The target was a Roadblock/LAMTOR2 domain-containing protein from unclassified Nitrososphaerota.

Target sequence, possibly a single domain of the protein: MTDDKVTISRVQRHLTCPQVTMVIDKQGSIIECQITESIGKIIDLSELTYIAKLVSLRYDVAQFHAILDGLQMTINIFKHVLTLTTFLNDGKLLIVIVPKNVNLFDLINAGEDVIGIEAFPPNRLAEK

Starting nanobody (VHH) binder, numbered sequentially along the chain: QVQLQESGGGLVQAGGSLRLSCAASGSTLSNYATGWYRQAPGKEREFVAGINSVGITVYADSVKGRFTISRDNAKNTVYLQMNSLKPEDTAVYYCAVGVNLDSNKFPYEPGDMDYWGQGTQVTVSS

Here is the predicted structure of the unmutated complex.
């Protein structure tokens, strides 16, 4: 199994919902993409190549403003879907698109597993 | 004239695995959308998995995470790896090719497909 297929399988361990899960290169070309058929009721699947291009452009801008020591992941909330974008090796990006009713922390946990981070460390201020 | 031949079906215990193959002659599968469909007795033919000309894959919700579609361009063959098989996966499995379809659109209805194989029986015992 290629590294990109392994990346997608890691997302699927956390998310059983309908989804689009894709890996794109730094030029916005789709390297690997798996789709659950029913998500086509929510999003226009013919637009996936365009979505990949738009996300790749946004990633370039974020690198110029990495004053906070590196962007790890982004989550976007749209009218009908949530998206996760996270950074992979060699300038590749992971993009996950799920229905809006999906648990936000399940989406975040999928991203954490893929990139090996703890996005929400314990809140020491709230311990009291 | 496109000819499709499925192979790899058989009897398997629940939890087991099978790999189906769809070999084509008369056309190059990498130029077209290829899909796997299945039909159980008394039921309508249903979509299982598909791969388009650019390699994007789509899975029916019921098989996602258990089945994997792939294409070998050198052998002009599309595969369906079926893992964690359940008795409800029992059906005749067909491969099909759509030659006039928009390669950017998924999923495809059975009526959109132009050429069909003869089918291979998959039986999953409990």
């Amino acid at each position: 199994m290629t590294d990109d297929k392994v990346t997608i399988s890691r997302v699927q361990r956390h998310l059983t919902c309908p989804q689009v899960t894709m890996v794109i290169d730094k030029q916005g070309s789709i390297i690997e993409c798996q789709i659950t058929e029913s998500i086509g009721k929510i999003i226009d699947l013919s637009e996936l190549t365009y979505i990949a291009k738009l996300v790749s452009l946004r990633y370039d801008v974020a690198q110029f403003h990495a004053i906070l020591d590196g962007l790890q992941m982004t989550i976007n909330i749209f009218k009908h879907v949530l998206t996760l974008t996270t950074f992979l090796n060699d300038g590749k990006l992971l993009i996950v698109i799920v229905p809006k009713n999906v648990n936000l922390f399940d989406l975040i946990n999928a991203g954490e597993d893929v990139i090996g981070i703890e996005a929400f460390p314990p809140n020491r201020l709230a311990e009291k | 004239q496109v000819q499709l031949q499925e192979s790899g079906g058989g009897l398997v215990q629940a939890g087991g695995s099978l790999r189906l193959s769809c070999a084509a002659s008369g056309s190059t599968l990498s130029n077209y959308a290829t899909g796997w469909y299945r039909q159980a007795p008394g039921k309508e033919r249903e979509f299982v998995a598909g791969i388009n000309s650019v390699g994007i894959t789509v899975y029916a919700d019921s098989v996602k995470g258990r089945f994997t579609i792939s294409r070998d361009n050198a052998k002009n063959t599309v595969y369906l790896q079926m893992n964690s098989l359940k008795p409800e996966d029992t059906a005749v499995y067909y491969c099909a090719v759509g030659v006039n379809l928009d390669s950017n659109k998924f999923p495809y209805e059975p009526g959109d497909m132009d050429y069909w194989g003869q089918g291979t029986q998959v039986t999953v015992s409990s």

All structures, and every gain, loss or lack of change in binding, were computed rather than measured.

With T57I in the binder's CDR2, predicted binding went up. Thr57 had formed backbone-to-backbone hydrogen bonds with target Cys33 and Ile35, pairing with an exposed β-strand, and a further hydrogen bond to the Cys33 backbone. Ile57 kept only the backbone pairing but packed against target Gln34, a contact that binder Tyr59 gave up. Isoleucine favors strand geometry and offers more nonpolar surface, which may have helped. This variant became the working design.

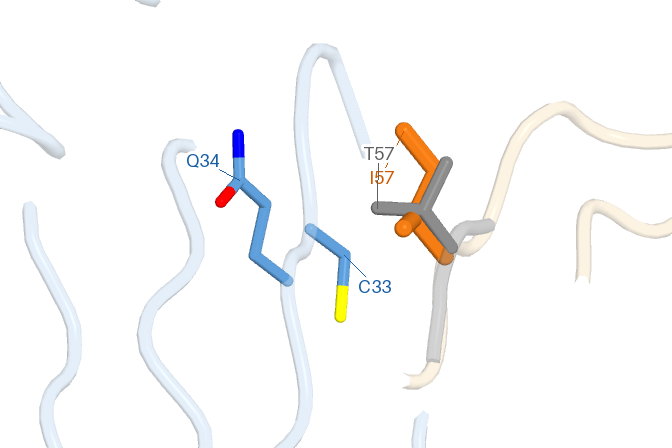
T57I beside target Cys33 and Gln34, with the old side chain in gray, the new one in orange and target residues in blue. Throughout, dashed lines are the polar contacts of just the one model drawn; some don't hold up in repeat predictions, and the text doesn't count them.

The V58F variant's modelled engagement with the target fell sharply, and it was discarded. Binder Val58 had rested against target Ile35 and Glu37, whereas with Phe58 no reliable complex emerged. A rigid aromatic ring was probably hard to accommodate between the pairing residues 57 and 59.

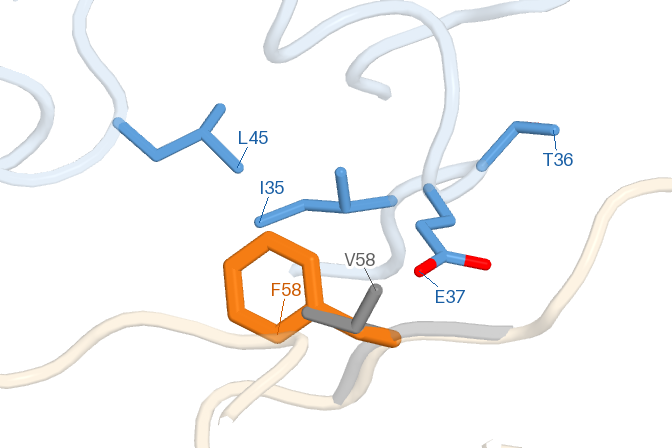
V58F laid onto the earlier design's pose, with target Ile35, Thr36, Glu37 and Leu45.

As for Y59Q+S103Q, the binder was predicted to bind worse, and neither replacement was kept. Gln59 preserved the backbone hydrogen bonds of Tyr59 to target Ile35 and Glu37, and binder Lys64 gained one to the backbone of target Leu15. Position 103 in CDR3 made no persistent contact either way. The contacts did not explain the decline, although the tyrosine ring may have supported the binder's own strand.

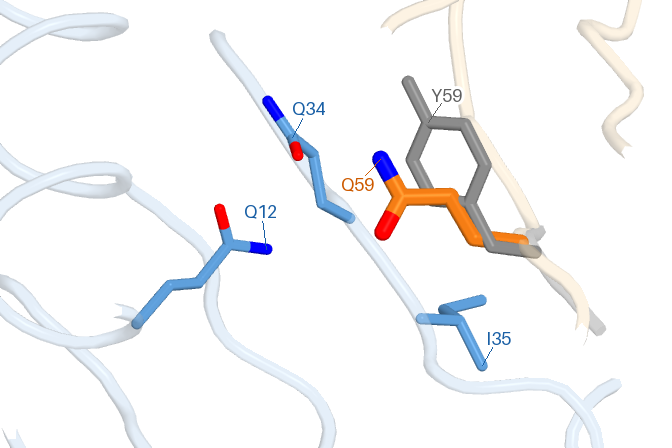
Y59Q with target Gln12, Gln34 and Ile35.

Introducing G55V+V58M+L101E+F106L raised predicted binding. Binder Gly55 had only grazed target Cys33, but Val55 formed a backbone hydrogen bond with it and packed against Ile30, Ile31 and Glu32, extending the interface along the strand. Met58 covered target Ile35 and Glu37 as valine had. In CDR3, Leu106 settled against Leu45 of a target helix, which Phe106 had scarcely reached, while position 101 stayed out of contact. Better nonpolar packing was a plausible cause, but no single replacement could be credited. All four entered the working design.

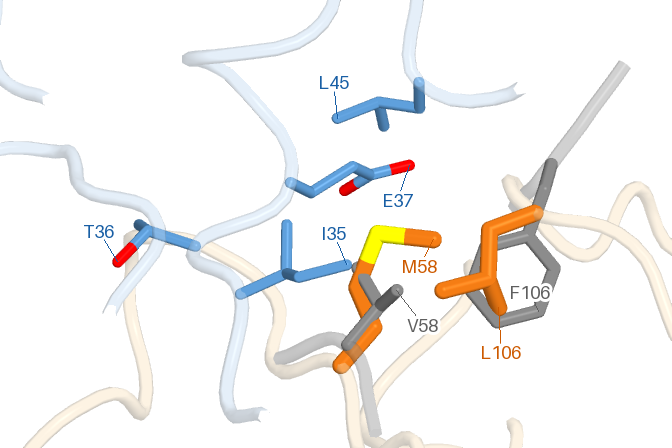
V58M and F106L with target Ile35, Thr36, Glu37 and Leu45.

The V55L+I56V variant was expected to engage the target more weakly and was set aside. Leu55 merely brushed target Ile31, Glu32 and Cys33, losing valine's packing and backbone hydrogen bond. Val56 still lay against target Cys33 and Ile35, though with a smaller side chain than isoleucine. Either a poorer fit at 55 or thinner hydrophobic cover at 56 could have been responsible.

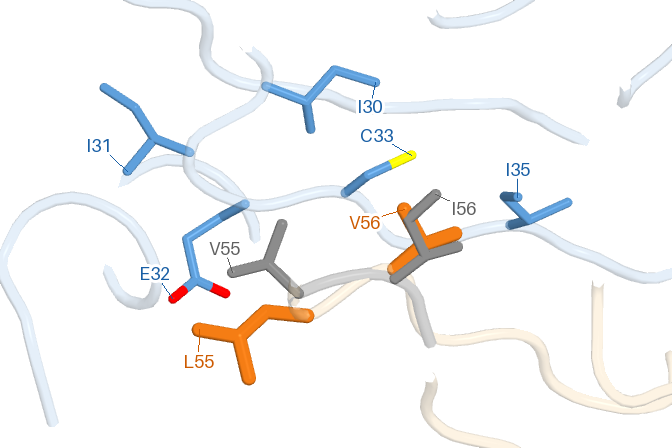
V55L and I56V with target Ile30, Ile31, Glu32, Cys33 and Ile35.

For I57E, computed binding ended up about where it had been, so Ile57 stayed. Glu57 retained the backbone pairing with target Cys33 and Ile35, formed a salt bridge with Lys5, and both packed against and hydrogen-bonded to Gln34. It also placed a negative charge near target Glu32. That repulsion, together with the cost of stripping water from a carboxylate, may have offset the new contacts.

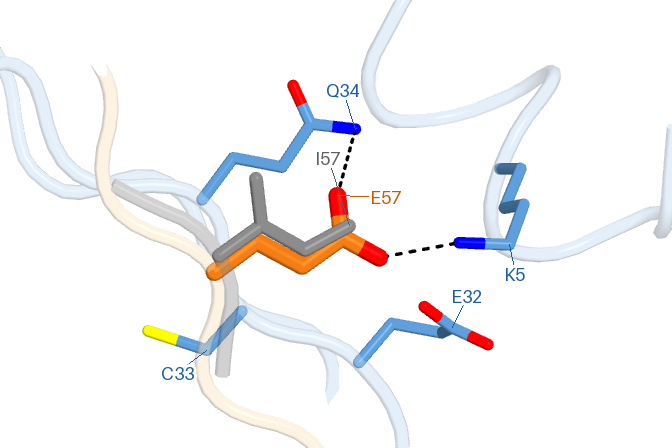
I57E with target Lys5, Glu32, Cys33 and Gln34.

Making V55G+I57T+E101L+P107D left predicted binding roughly unchanged, and the working design was retained. Gly55 gave up the packing on target residues 30 to 32 and the backbone bond to Cys33, while Thr57 kept the strand pairing and recovered its extra hydrogen bond to the Cys33 backbone. Binder positions 101 and 107 had no lasting contact before or after. Val55 and Ile57 thus appeared dispensable in this combination, although opposing effects may have cancelled.

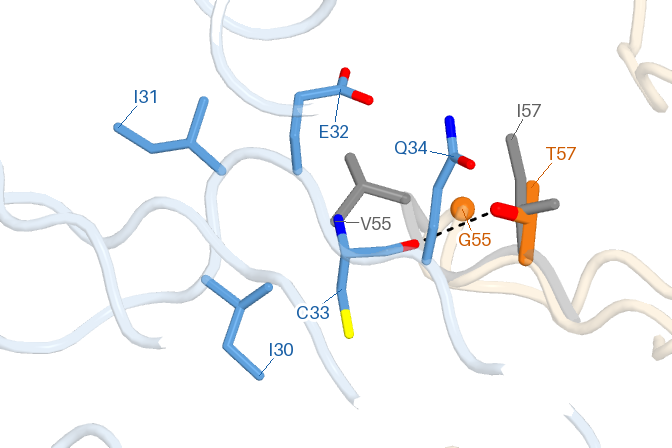
I57T and V55G with target Ile30, Ile31, Glu32, Cys33 and Gln34.

The I57L+M58Y variant's predicted engagement dropped steeply, and it was rejected. Ile57 had paired with target Cys33 and Ile35, and Met58 had packed on Ile35 and Glu37, but the variant could not be placed with confidence. The result echoed V58F and suggested that an aromatic ring fitted poorly at 58, though Leu57 may have contributed.

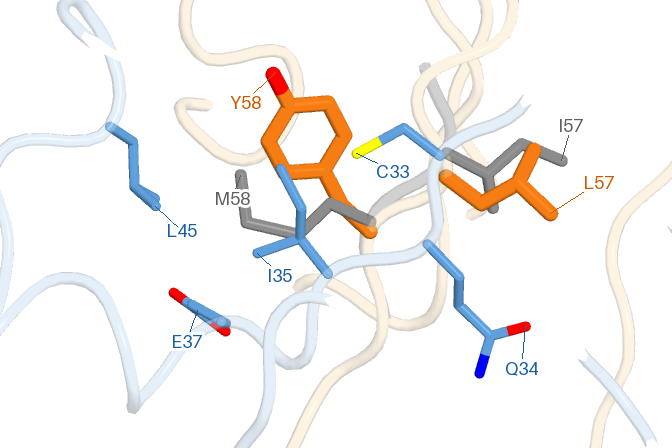
I57L and M58Y with target Cys33, Gln34, Ile35, Glu37 and Leu45.

As for V55G+M58V, the binder came out weaker in the prediction, so both reversions were dropped. Gly55 again lost valine's contacts with target residues 30 to 33, keeping only a faint touch on Cys33. Val58 contacted the same Ile35 and Glu37 as Met58. Because Gly55 had been tolerated in a design containing Met58, the longer, flexible methionine may have filled this site better than valine, but the comparison did not isolate it.

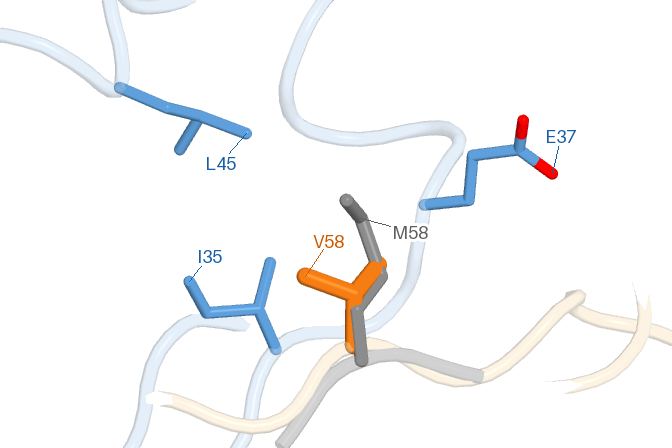
M58V with target Ile35, Glu37 and Leu45.

When V55L+Y59Q was made, predicted binding fell a long way, and the pair was not adopted. Val55 had held one end of the target strand around Cys33, and Tyr59 the other at Ile35 and Glu37. No dependable pose remained. Each replacement had already appeared in a weaker design, and disturbing both ends of the pairing at once may have compounded their effects.

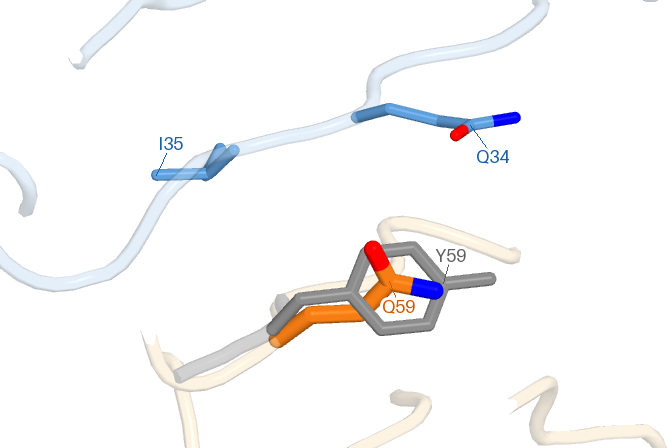
Y59Q with target Gln34 and Ile35.

The V55K variant's modelled engagement held about steady, and Val55 was kept. Lys55 barely reached target Cys33, lost the packing on Ile30, Ile31 and Glu32, and formed no salt bridge with Glu32. The contacts did not account for this tolerance, which suggested that valine's packing was not essential and that lost packing alone did not explain the Leu55 designs.

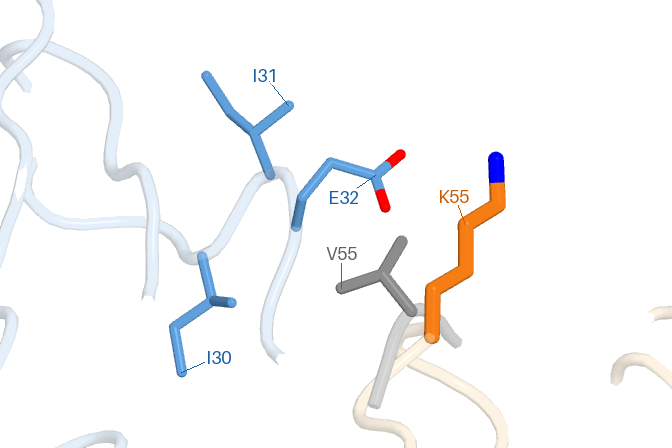
V55K with target Ile30, Ile31 and Glu32.

With M58L+Y59R, the binder was predicted to bind far worse, and the working design stood. The packing of Met58 and the backbone bonds of Tyr59 had both involved target Ile35 and Glu37, and replacing them left no credible complex. Leucine is branched and less adaptable than methionine, and arginine exchanged an aromatic ring for a flexible charged chain. Either might have unsettled the pairing.

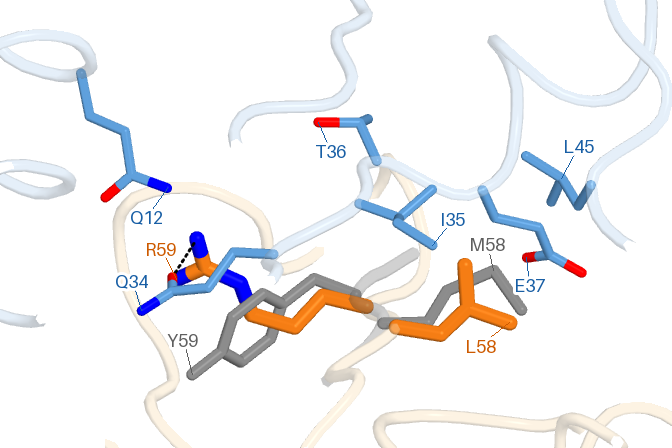
Y59R and M58L with target Gln12, Gln34, Ile35, Thr36, Glu37 and Leu45.

Introducing V55L+I56F+I57K+Y59S lowered predicted binding greatly, and none of these replacements was carried forward. The original binder residues had lined the target from Ile30 to Glu37, and the variant had no well-defined position on it. Removing three β-branched residues and the tyrosine probably made the segment less suited to strand pairing, but individual effects could not be separated.

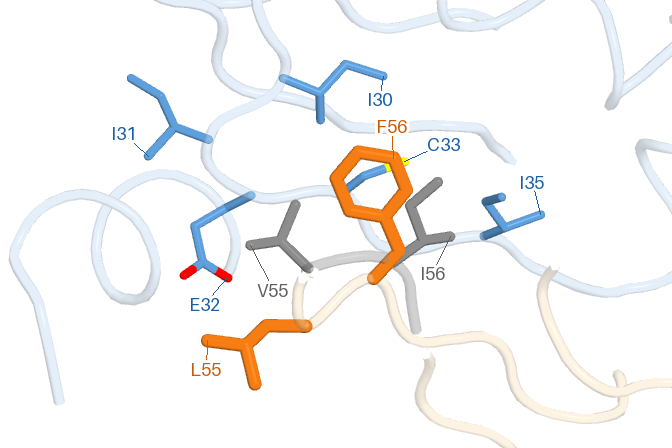
I56F and V55L laid onto the earlier design's pose, with target Ile30, Ile31, Glu32, Cys33 and Ile35.

The I57T+P110D variant was expected to engage the target about as well as the working design, which it did not displace. Thr57 maintained the pairing with target Cys33 and Ile35 and added its hydrogen bond to the Cys33 backbone, while binder Tyr59 resumed packing on Gln34. Position 110 in CDR3 remained out of steady contact. The restored contacts may have made up for isoleucine, whose earlier advantage seemed to depend on the surrounding sequence.

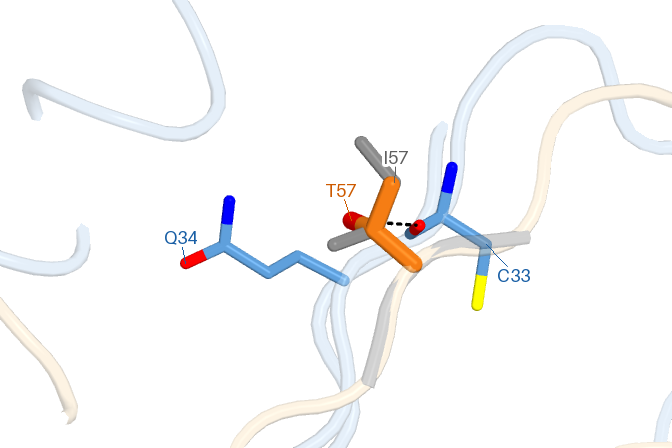
I57T with target Cys33 and Gln34.

As for V54D+N100D, the binder ended up with better predicted binding, and both replacements joined the working design. Neither position 54 in CDR2 nor position 100 in CDR3 contacted the target persistently, before or after, so direct contacts did not explain the gain. The aspartates might have influenced loop conformation or longer-range electrostatics.

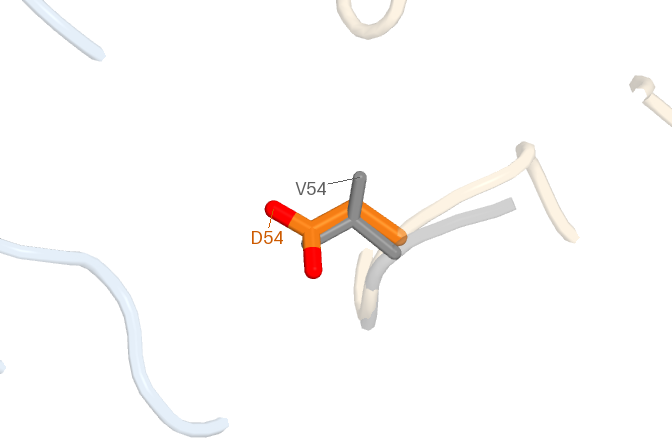
V54D, with no target residue close enough to be drawn.

Adding A33D+P107N increased predicted binding, and this variant became the working design. Binder position 33 in CDR1 had no steady contact as alanine or aspartate. Pro107 had packed against target Glu37 in the starting design but no longer did so, and Asn107 made no stable contact either. The effect was presumably indirect, perhaps because removing proline's backbone constraint altered CDR3 next to Leu106.

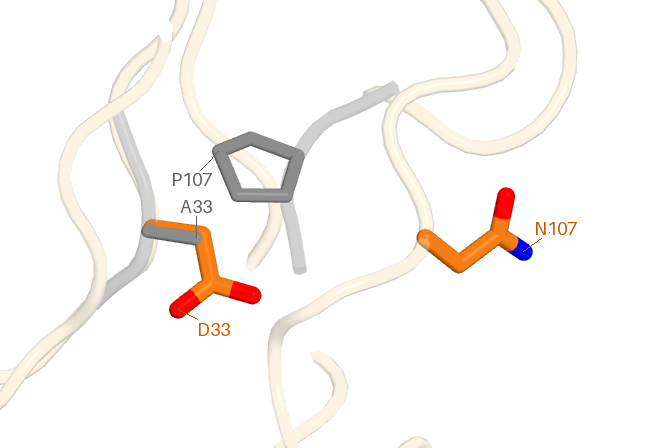
P107N and A33D, with the old binder laid onto the new pose and no target residue close enough to be drawn.

The M58K+Y59F+N104R+L106M variant's computed engagement weakened markedly, and it was discarded. Previously, binder Met58 and Tyr59 had engaged target Ile35 and Glu37, Leu106 had packed on Leu45, and Asn104 had skimmed Leu45 and Ser46. The variant yielded no trustworthy pose. A charged lysine against nonpolar Ile35 was one plausible cause, even with Glu37 nearby, but the other replacements could not be excluded.

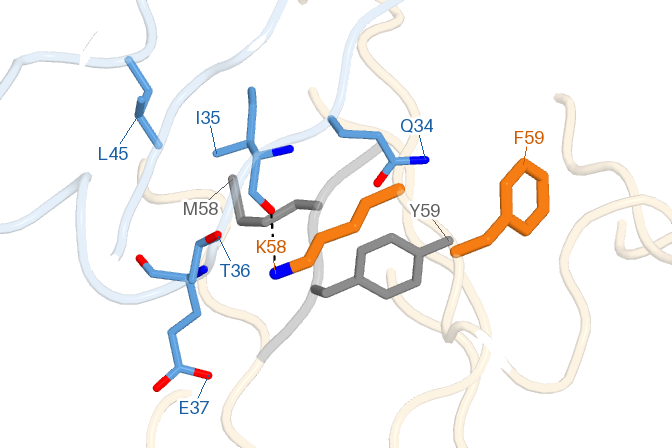
M58K and Y59F with target Gln34, Ile35, Thr36, Glu37 and Leu45.

With D54L+I57H+M58L+N104H, predicted binding was much poorer, and the replacements were rejected. His57 kept the backbone pairing and the packing on target Gln34, and added hydrogen bonds to Glu32 and the Cys33 backbone. Leu58 still packed on Ile35 and Glu37. Binder Tyr59 regained contact with Gln34, and binder Asp61 no longer lay near the like-charged Glu37. His104 lost the faint contact with target Leu45 and Ser46, and position 54 still made none. These mostly favorable contacts did not explain the loss, though the design removed Asp54 and repeated Leu58 from another much weaker variant.

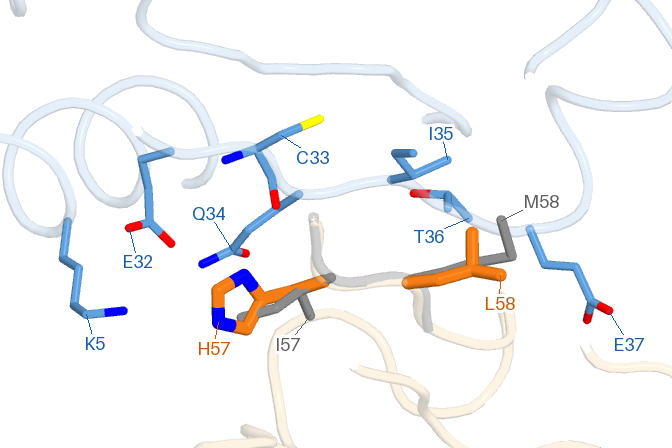
I57H and M58L with target Lys5, Glu32, Cys33, Gln34, Ile35, Thr36 and Glu37.

The best design overall carried A33D+V54D+G55V+T57I+V58M+N100D+L101E+F106L+P107N. It had a confidently modelled interface and was predicted to bind far better than the starting nanobody.

Final sequence: QVQLQESGGGLVQAGGSLRLSCAASGSTLSNYDTGWYRQAPGKEREFVAGINSDVIIMYADSVKGRFTISRDNAKNTVYLQMNSLKPEDTAVYYCAVGVDEDSNKLNYEPGDMDYWGQGTQVTVSS

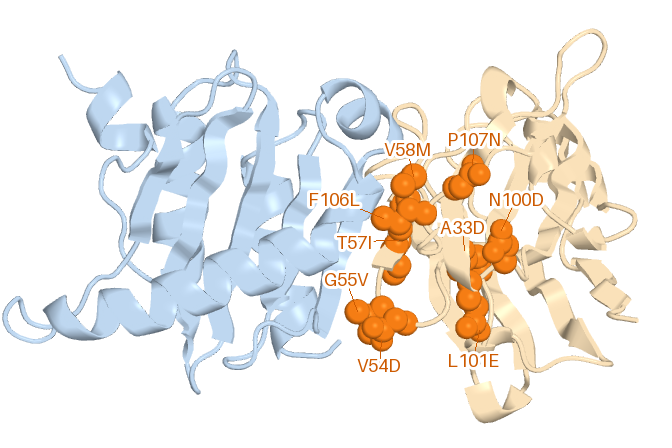
The whole final complex, with the target in pale blue, the binder in pale orange and side chains that differ from the start as orange spheres.

For this target, the predictions favored a CDR2 strand whose backbone paired, through binder residues 57 and 59, with target Cys33, Ile35 and Glu37. Nonpolar side chains flanked these bonds, with Ile56 on Cys33 and Ile35, and Met58 on Ile35 and Glu37. Position 58 appeared particularly selective: methionine or valine was accommodated, phenylalanine alone was strongly disfavored, and tyrosine, leucine and lysine occurred only in designs with much weaker predicted binding. Tyr59 was best retained, since every design lacking it lost ground, although it was never replaced alone. Position 57 was more permissive, accepting isoleucine, threonine or glutamate. At 55, valine packed on target residues 30 to 32 but lysine served about as well, whereas leucine appeared only in poorer designs.

Around this strand, binder Leu106 supplied aliphatic packing on target Leu45. The untested framework residues completed the interface, with Phe47 on target Glu37, Asp61 packing on Thr36 and hydrogen-bonding to Ser38, and Lys64 packing on Gln19 and Thr36 and bonding to the Cys17 backbone. Outside the contact surface, the predictions favored Asp54 with Asp100, and Asp33 with Asn107, for reasons that remained unclear. They argued against aromatic bulk at 58, against replacing Tyr59, and against assuming that extra polar contacts at 57 would improve binding.